# Fitting a minibinder to a universal stress protein

The site on this universal stress protein posed a mixed chemical problem: aromatic side chains lay among acidic and basic ones, across helices and loops. A binder covering such a surface has to displace water from the rings while leaving the charges paired or solvated.

Target sequence: MAYKNILVGIDGSKRAERAFETAVDLAKVFSAKLYLVWVVNRDRGMDSSFGVNEDFYQDFAKRTKKQLQIYLKKAQDKGADASATVIIGSIKTVLAYDFPDQHDIDLIVLGSTGINAVEKMLQGSHTDYVVRHAKADVLVVK

Starting binder, 93 residues: MVEVKIEDGILYVKMEVDKALLDGKYFFVSKGENNDILGILEIDKEDGILNAKVKLEEDDDDIDNVEVNALIKDDIDTVIQLVSVDKDDIIFR

The predicted pose of the binder on its target:
């Protein structure tokens, strides 16, 4: 079994940091293309609650692009074939559907939302949503 | 003074700020470390009040923490956390 296109979700958290490191290693092992994706979440429900400031999201994405370049350099320095993208949108839709469909992603790597709520009802986390709905294999790094 | 309330699936944020702090900044509310943006705060400059009213989606029901942050418009690298409100301090109705 060989993965060809690996997506890793970046959000600046320690959990996403560990997911990034694992994804870099896997991309090297499989000689896969690694897609570093950082979604600036612009939930459609939130738009109905506020006057949406497009300038805010563009400025925040510009800041995020600078941060993501640090991760891209790290991946490239370790020998991974990597690219980096910041997307303003619905984090759940982008990670579960849009980006995987557009880039033929066969493995999605995400950090754990981490909770001892295994017995509880459906969680509201992005990682949980992607696990439940994505067609690609999903690896959750703890 | 800050108040964070969740009622009938709607997040309400109200925060008083020094009027001198309003210019040159965006104000937004997030859950977690500023990367899960819930909404942008509206500014009542007359009274120095920041307000948000955000309709929560079905899968936003696991809110442990709400942060109110400022982003400086002329310095895109700077996000300043103004307040962090843990679940125990959120008003549920």
């Amino acid at each position: 079994m060989a993965y060809k296109n690996i997506l890793v979700g970046i959000d600046g958290s320690k959990r996403a940091e560990r997911a990034f490191e694992t994804a870099v290693d896997l991309a090297k092992v499989f000689s896969a293309k690694l897609y570093l994706v950082w979604v600036v979440n612009r939930d459609r429900g939130m738009d109905s609650s506020f006057g949406v400031n497009e300038d805010f999201y563009q400025d925040f994405a510009k800041r995020t692009k600078k941060q993501l370049q640090i991760y891209l350099k790290k991946a490239q320095d370790k020998g991974a074939d990597a690219s980096a993208t910041v997307i303003i949108g619905s984090i759940k839709t982008v990670l579960a559907y849009d980006f995987p469909d557009q880039h033929d992603i066969d493995l999605i790597v995400l950090g754990s939302t981490g909770i001892n709520a295994v017995e509880k009802m459906l969680q509201g986390s992005h990682t949980d949503y992607v696990v439940r709905h994505a067609k690609a294999d999903v690896l959750v790094v703890k | 003074m800050v108040e964070v309330k969740i009622e009938d699936g709607i997040l309400y944020v109200k925060m008083e700020v020094d009027k001198a702090l309003l210019d040159g900044k965006y104000f937004f509310v997030s859950k977690g470390e500023n990367n899960d943006i819930l909404g942008i705060l509206e500014i009542d400059k007359e009274d120095g009040i920041l307000n948000a009213k955000v309709k929560l989606e079905e899968d936003d029901d696991d809110i442990d923490n709400v942060e109110v942050n400022a982003l400086i418009k002329d310095d895109i690298d700077t996000v300043i956390q103004l307040v962090s409100v843990d679940k125990d301090d959120i008003i549920f109705r």

All structures and binding outcomes here were predicted by computation, and none was measured. Each variant was built from the best design so far, called the reference, and compared with it.

## D36E

The swap D36E, in the binder's fourth strand, scored below the starting design. Asp36 had hydrogen-bonded to target Asn41, whereas the variant could not be placed reliably on the target. Glutamate's extra methylene may have fitted poorly in this particular arrangement, though no dependable structure was available to confirm that.

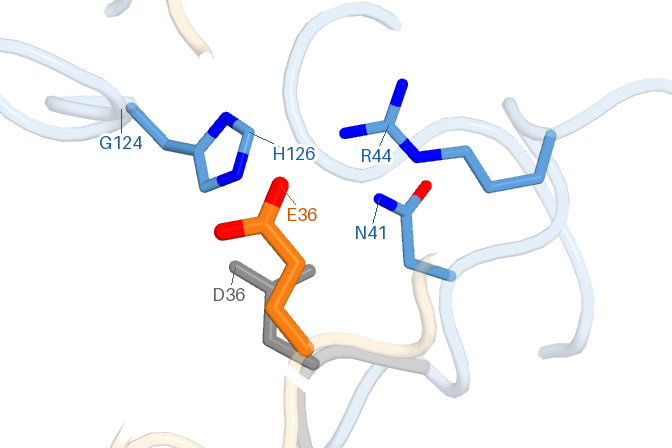
D36E, with the old side chain in gray, the new one in orange, and target Asn41, Arg44 and His126 in blue. These views use one predicted model apiece and draw its polar contacts as dashes; only those that persist from model to model count as bonds in the text.

## I37R

The calculation disfavored I37R, next along the same strand. Ile37 had rested against target Phe56 and Phe60, and with arginine the binder's position became uncertain. The likely cost was replacing a branched hydrocarbon with a charged group that is hard to strip of water.

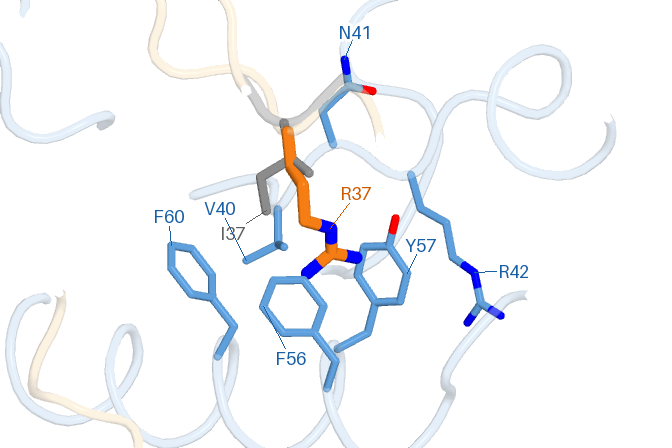
I37R overlaid on the reference pose, near target Phe56, Tyr57 and Phe60.

## F28G

F28G removed a side chain from the third strand and scored below the reference. Phe28 had also met target Phe56 and Phe60, and no trustworthy complex emerged without it. Glycine presumably left those rings less covered, and its flexibility may have loosened the strand.

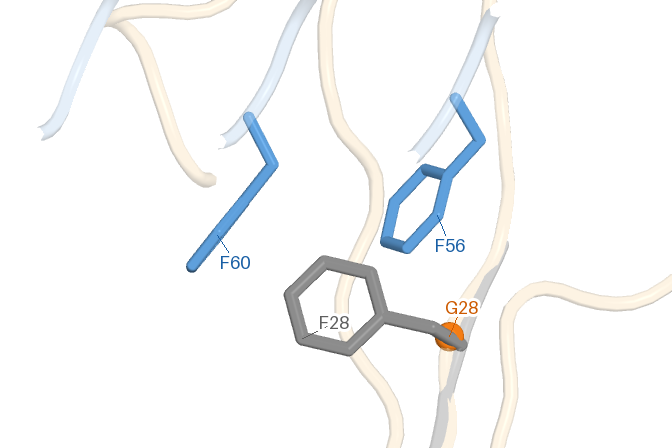
F28G overlaid on the reference pose beside target Phe56 and Phe60.

## I76E

The loop swap I76E was disfavored. Ile76 had lain against target Lys62, Arg63 and Lys66. An acid might seem a natural partner for them, yet the variant found no well-defined placement. Lysine and arginine have long hydrocarbon stems, so nonpolar contact may have mattered more here than opposite charge.

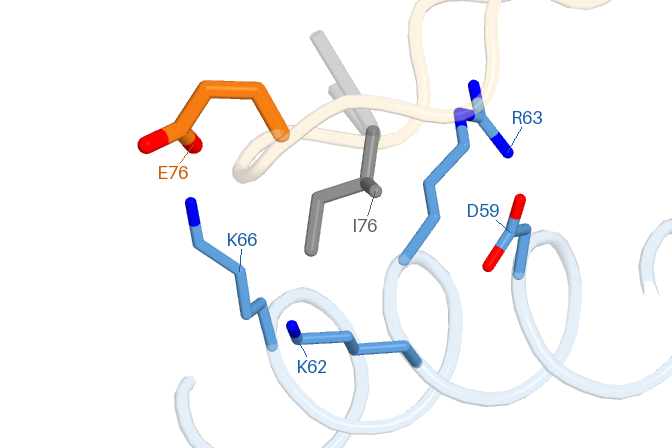
I76E overlaid on the reference pose, near target Lys62, Arg63 and Lys66.

## L71M

L71M, in the seventh strand, scored above the starting design and became the reference. Met71 touched target Phe56, Asp59 and Phe60, just as leucine had, but the binder shifted. Its Lys53 now reached target Met46, its Glu57 formed a salt bridge with target Lys92, and its Ile76 gained a backbone hydrogen bond to target Arg63. The flexible, unbranched methionine plausibly allowed this resettling.

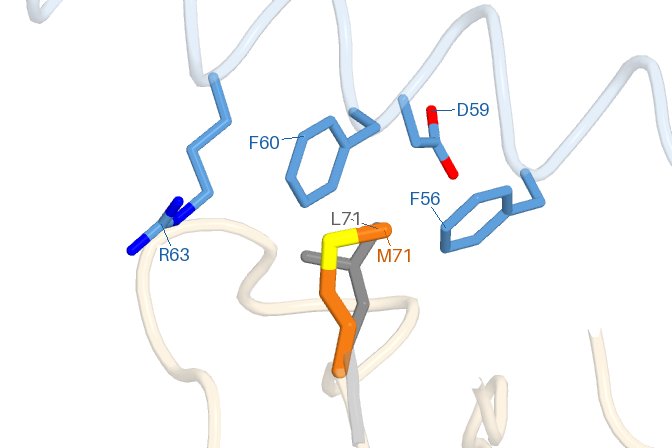
L71M beside target Phe56, Asp59, Phe60 and Arg63.

## I40V

I40V trimmed a carbon from a fourth-strand side chain and scored about level with the reference, so it was not kept. Valine preserved the contacts with target Asn53, Phe56 and Tyr57, while binder Ile37 picked up Tyr57. Either branched hydrocarbon appeared adequate.

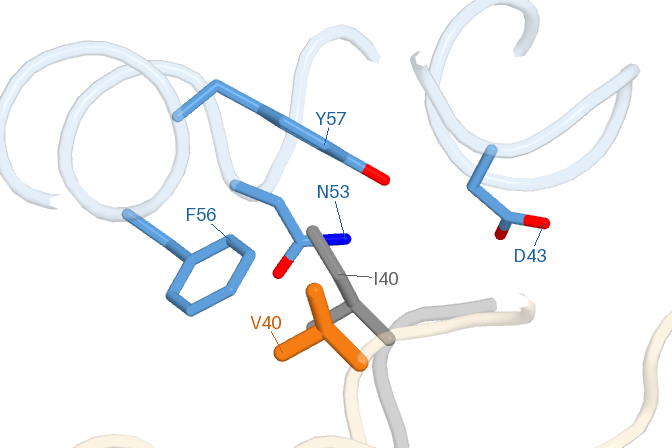
I40V with target Asp43, Asn53, Phe56 and Tyr57.

## D64G

The calculation was largely indifferent to the loop swap D64G, and the reference stood. Asp64 had only grazed target Asn116, and glycine made no lasting contact. The binder moved and its Lys53 left target Met46, which suggested that this contact contributed little.

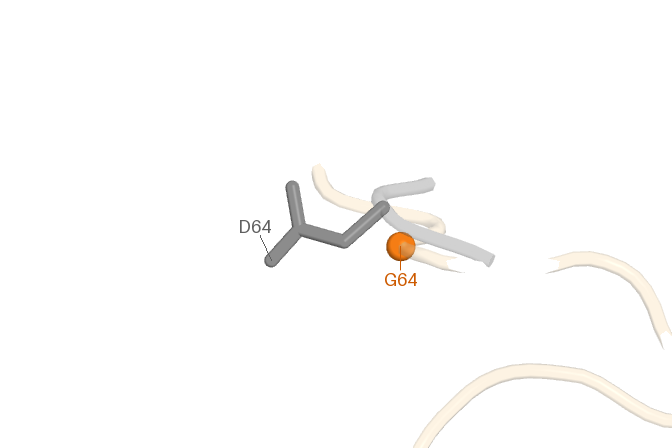
D64G, with the old binder overlaid on the new pose and no target residue near enough to draw.

## E33L

E33L made a loop position nonpolar, roughly tied with the reference and was set aside. Glu33 had brushed target Ser13, while leucine found no consistent partner. The salt bridge between binder Glu57 and target Lys92 disappeared at no evident net cost.

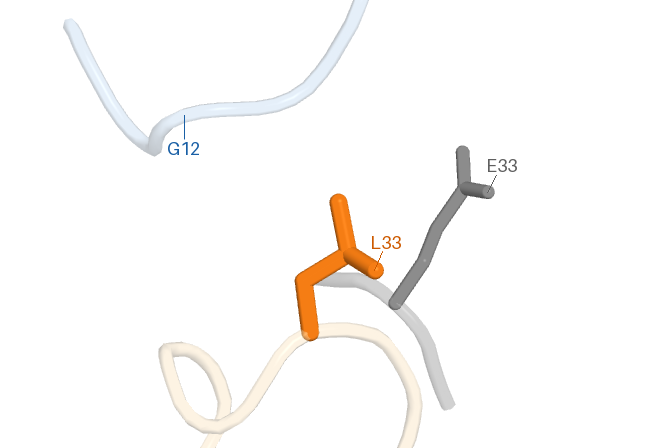
E33L near target Gly12, with the old binder overlaid on the new pose.

## F28E

With F28E, the design scored far below the reference. The third-strand ring that had met target Phe56 and Phe60 gave way to a carboxylate, and no reliable binding geometry remained. Beyond losing aromatic contact, as glycine had, glutamate probably added the cost of burying a charge against nonpolar rings.

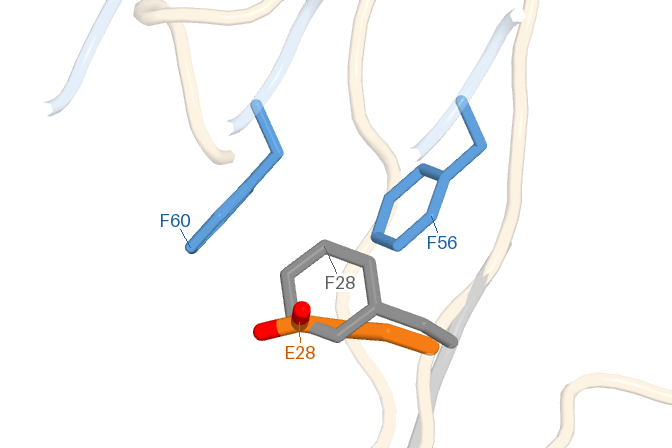
F28E overlaid on the reference pose beside target Phe56 and Phe60.

## E33H

E33H made no appreciable difference and was not carried forward. Histidine, like leucine, formed no steady contact in place of glutamate's glancing one with target Ser13. This loop position seemed too peripheral for its chemistry to matter much.

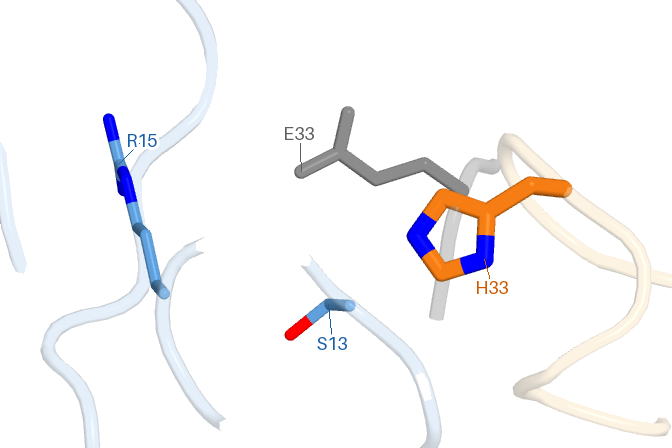
E33H near target Ser13 and Arg15.

## N35L

The calculation favored N35L, in the same loop, making it the new reference. Asn35 no longer had a steady partner by this stage, whereas leucine reached target Phe60. The binder shifted, and its own Asp59 stopped nestling against target Lys92. Extra hydrocarbon over an aromatic ring was a plausible benefit, although the movement itself could have contributed.

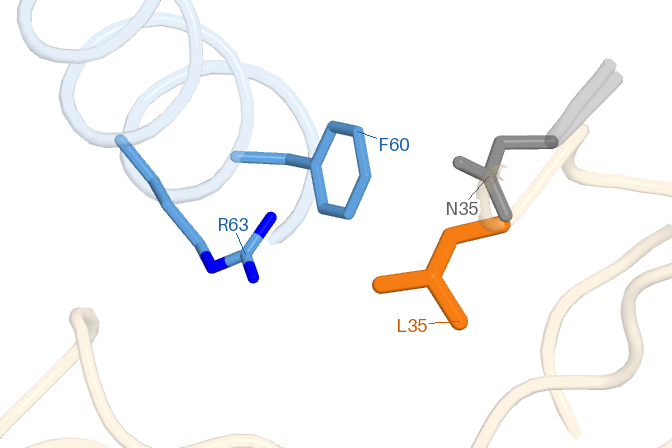
N35L with target Phe60 and Arg63.

## F28Y

F28Y added a hydroxyl to the third-strand ring and was disfavored. Tyrosine still met target Phe56 and Phe60, but binder Leu38 lost contact with target Arg44. The hydroxyl may have been awkward to accommodate or desolvate. Together with the glycine and glutamate results, this pointed to a preference for a large, wholly nonpolar side chain.

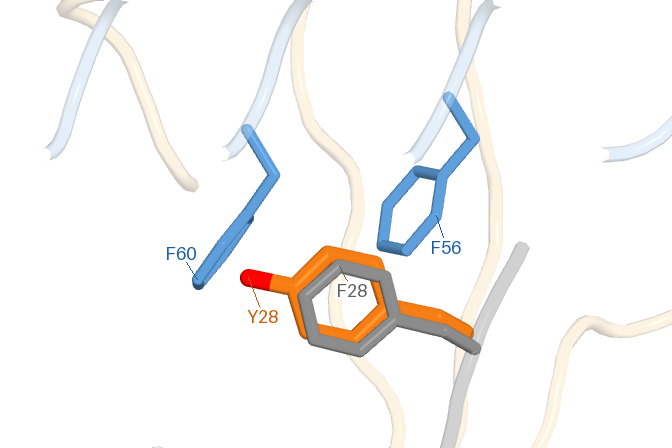
F28Y beside target Phe56 and Phe60.

## I40V and I72K

Combined, the strand swaps I40V and I72K scored above the reference, and both were kept. Val40 retained target Asn53, Phe56 and Tyr57 and added contact with target Asp47, including a backbone hydrogen bond. Binder position 72 had no persistent target contact as either isoleucine or lysine.

Neither swap could take sole credit. I40V alone had been neutral, but in an earlier reference, and I72K was never tried separately.

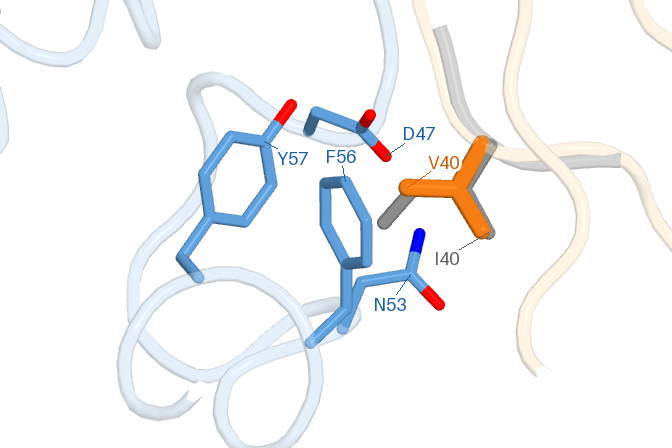
I40V from the paired variant, with target Asp47, Asn53, Phe56 and Tyr57.

## D60T

The loop swap D60T scored on a par with the reference and was dropped. Asp60 had formed a salt bridge with target Arg44, while threonine instead lay against target Lys92, Ser125 and His126. Binder Lys31 also ceased to sit near the like-charged Arg44. The new contacts and reduced repulsion may have offset the lost ion pair.

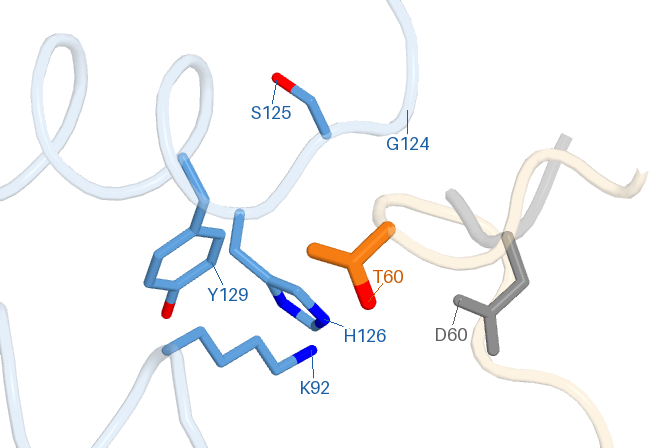
D60T near target Lys92, Ser125 and His126, with the old binder overlaid on the new pose.

## M71Y

M71Y, in the seventh strand, was strongly disfavored. Tyrosine kept methionine's contacts with target Phe56, Asp59 and Phe60 and even hydrogen-bonded to the backbone of both phenylalanines, so the contacts alone did not explain the drop. Perhaps a broad, rigid ring fitted badly where leucine had been tolerated and pliable methionine preferred.

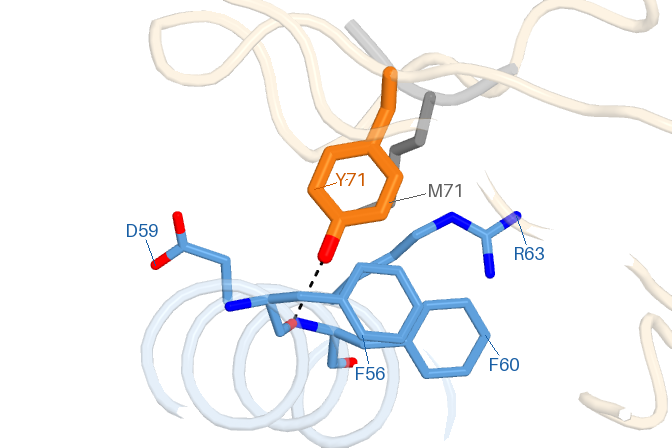
M71Y beside target Phe56, Asp59, Phe60 and Arg63.

## D36E on the updated reference

Tried again, D36E scored above the reference and was carried forward. Asp36 now only skimmed target Asn41, Arg44 and His126, whereas the longer glutamate settled against target Ile91 and His126 and hydrogen-bonded to the histidine. Binder Ile37 gained a backbone hydrogen bond to target Asn41, while binder Leu35 left target Phe60.

The reversal probably reflected the changed surroundings. Originally, aspartate had a hydrogen bond to lose. After the intervening swaps and shifts, it had little to lose, and extra reach could find a new partner.

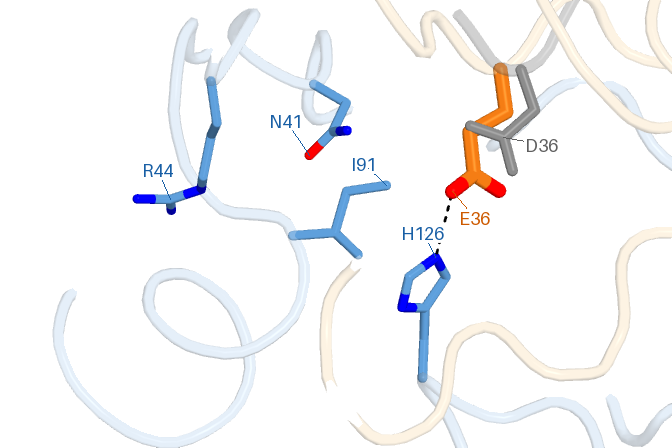
D36E with target Asn41, Arg44, Ile91 and His126.

## K53I

K53I, in the sixth strand, scored much like the reference, which stayed in place. Lys53 had been in only marginal contact with target Gly45, Met46 and Asp47, and isoleucine just reached Met46. It apparently buried too little surface for added hydrophobicity to help.

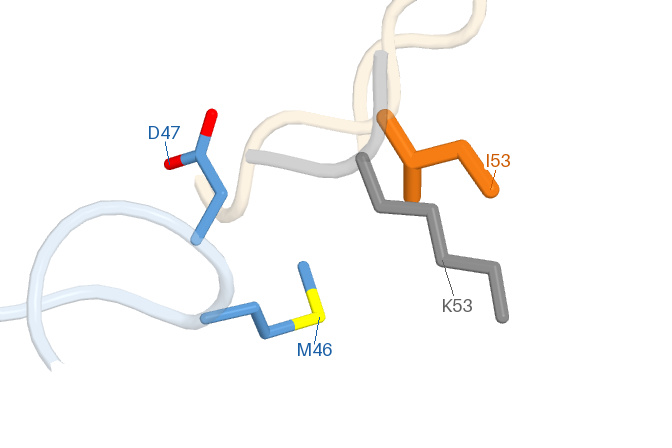
K53I near target Met46 and Asp47.

## V40K

The fourth-strand swap V40K fell far below the reference. Valine had touched target Asn53, Phe56 and Tyr57, but lysine kept only Asn53. Binder Tyr26 also lost its hydrogen bond to the backbone of target Asp55. A long, charged chain seemed a poor substitute for the compact nonpolar surface that valine and isoleucine both offered the rings.

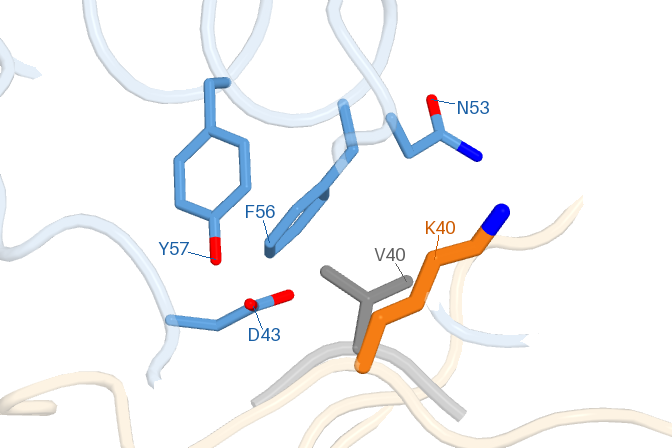
V40K with target Asp43, Asn53, Phe56 and Tyr57.

## Y26R

Y26R, in the third strand, came out about even with the reference and was not adopted. Tyr26 had hydrogen-bonded to target Asp59 and the backbone of target Asp55 while touching target Phe56. Arginine kept the backbone bond and ring contact and formed salt bridges with both aspartates.

Elsewhere, binder Glu57 reached target Asp43, but binder Met71 lost target Asp59 and Phe60, and binder Ile76 lost its backbone bond to target Arg63. Better charge pairing may have been cancelled by a poorer fit nearby.

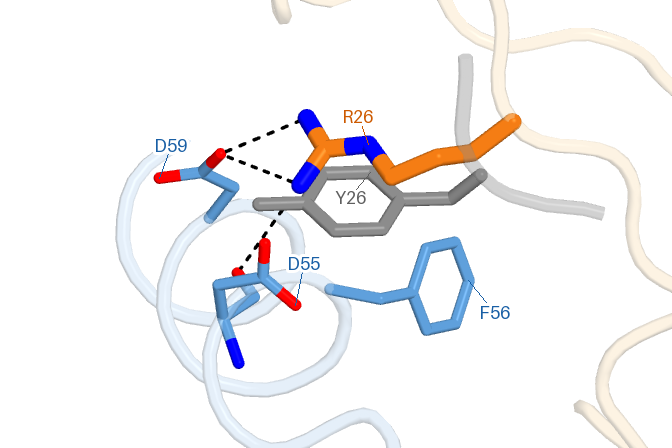
Y26R beside target Asp55, Phe56 and Asp59.

## The resulting design

The best design carried N35L, D36E, I40V, L71M and I72K. It scored far above the start, and its interface was predicted with confidence.

Final sequence: MVEVKIEDGILYVKMEVDKALLDGKYFFVSKGENLEILGVLEIDKEDGILNAKVKLEEDDDDIDNVEVNAMKKDDIDTVIQLVSVDKDDIIFR

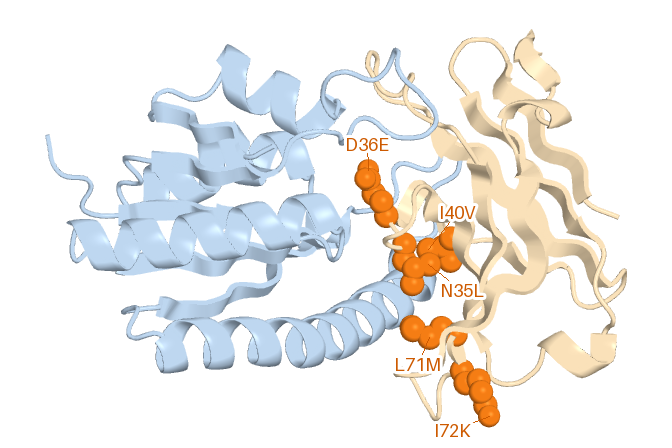
The final complex, with the target in pale blue, the binder in pale orange and side chains that differ from the start as orange spheres.

## What this target wants from a binder

Above all, the predictions favored nonpolar cover for the helical patch formed by target Phe56, Tyr57 and Phe60. On the binder, that meant an unsubstituted aromatic ring at position 28, branched hydrocarbons at 37 and 40, and flexible methionine at 71. Leucine was also favored at 35, although its contact with the patch did not persist. At 76, isoleucine was preferred to glutamate despite the basic target residues nearby.

Polar groups suited the rim of the modelled interface. Binder position 26 accepted tyrosine or arginine, both able to donate hydrogen bonds to target Asp55 and Asp59. Glutamate at 36 was favored in the later design, where it could reach target His126. Binder Glu57 and Asp59 paired with target Lys92, and binder Asp77 with target Lys66, though these acids were never swapped to test their value.

The predictions argued against charges at binder positions 28, 37 and 40, an acid at 76, glycine at 28, and tyrosine at 28 or 71. Swaps at the peripheral positions 33, 53 and 64 offered little. They favored a closely fitted nonpolar center, edged by polar side chains long enough to reach their partners.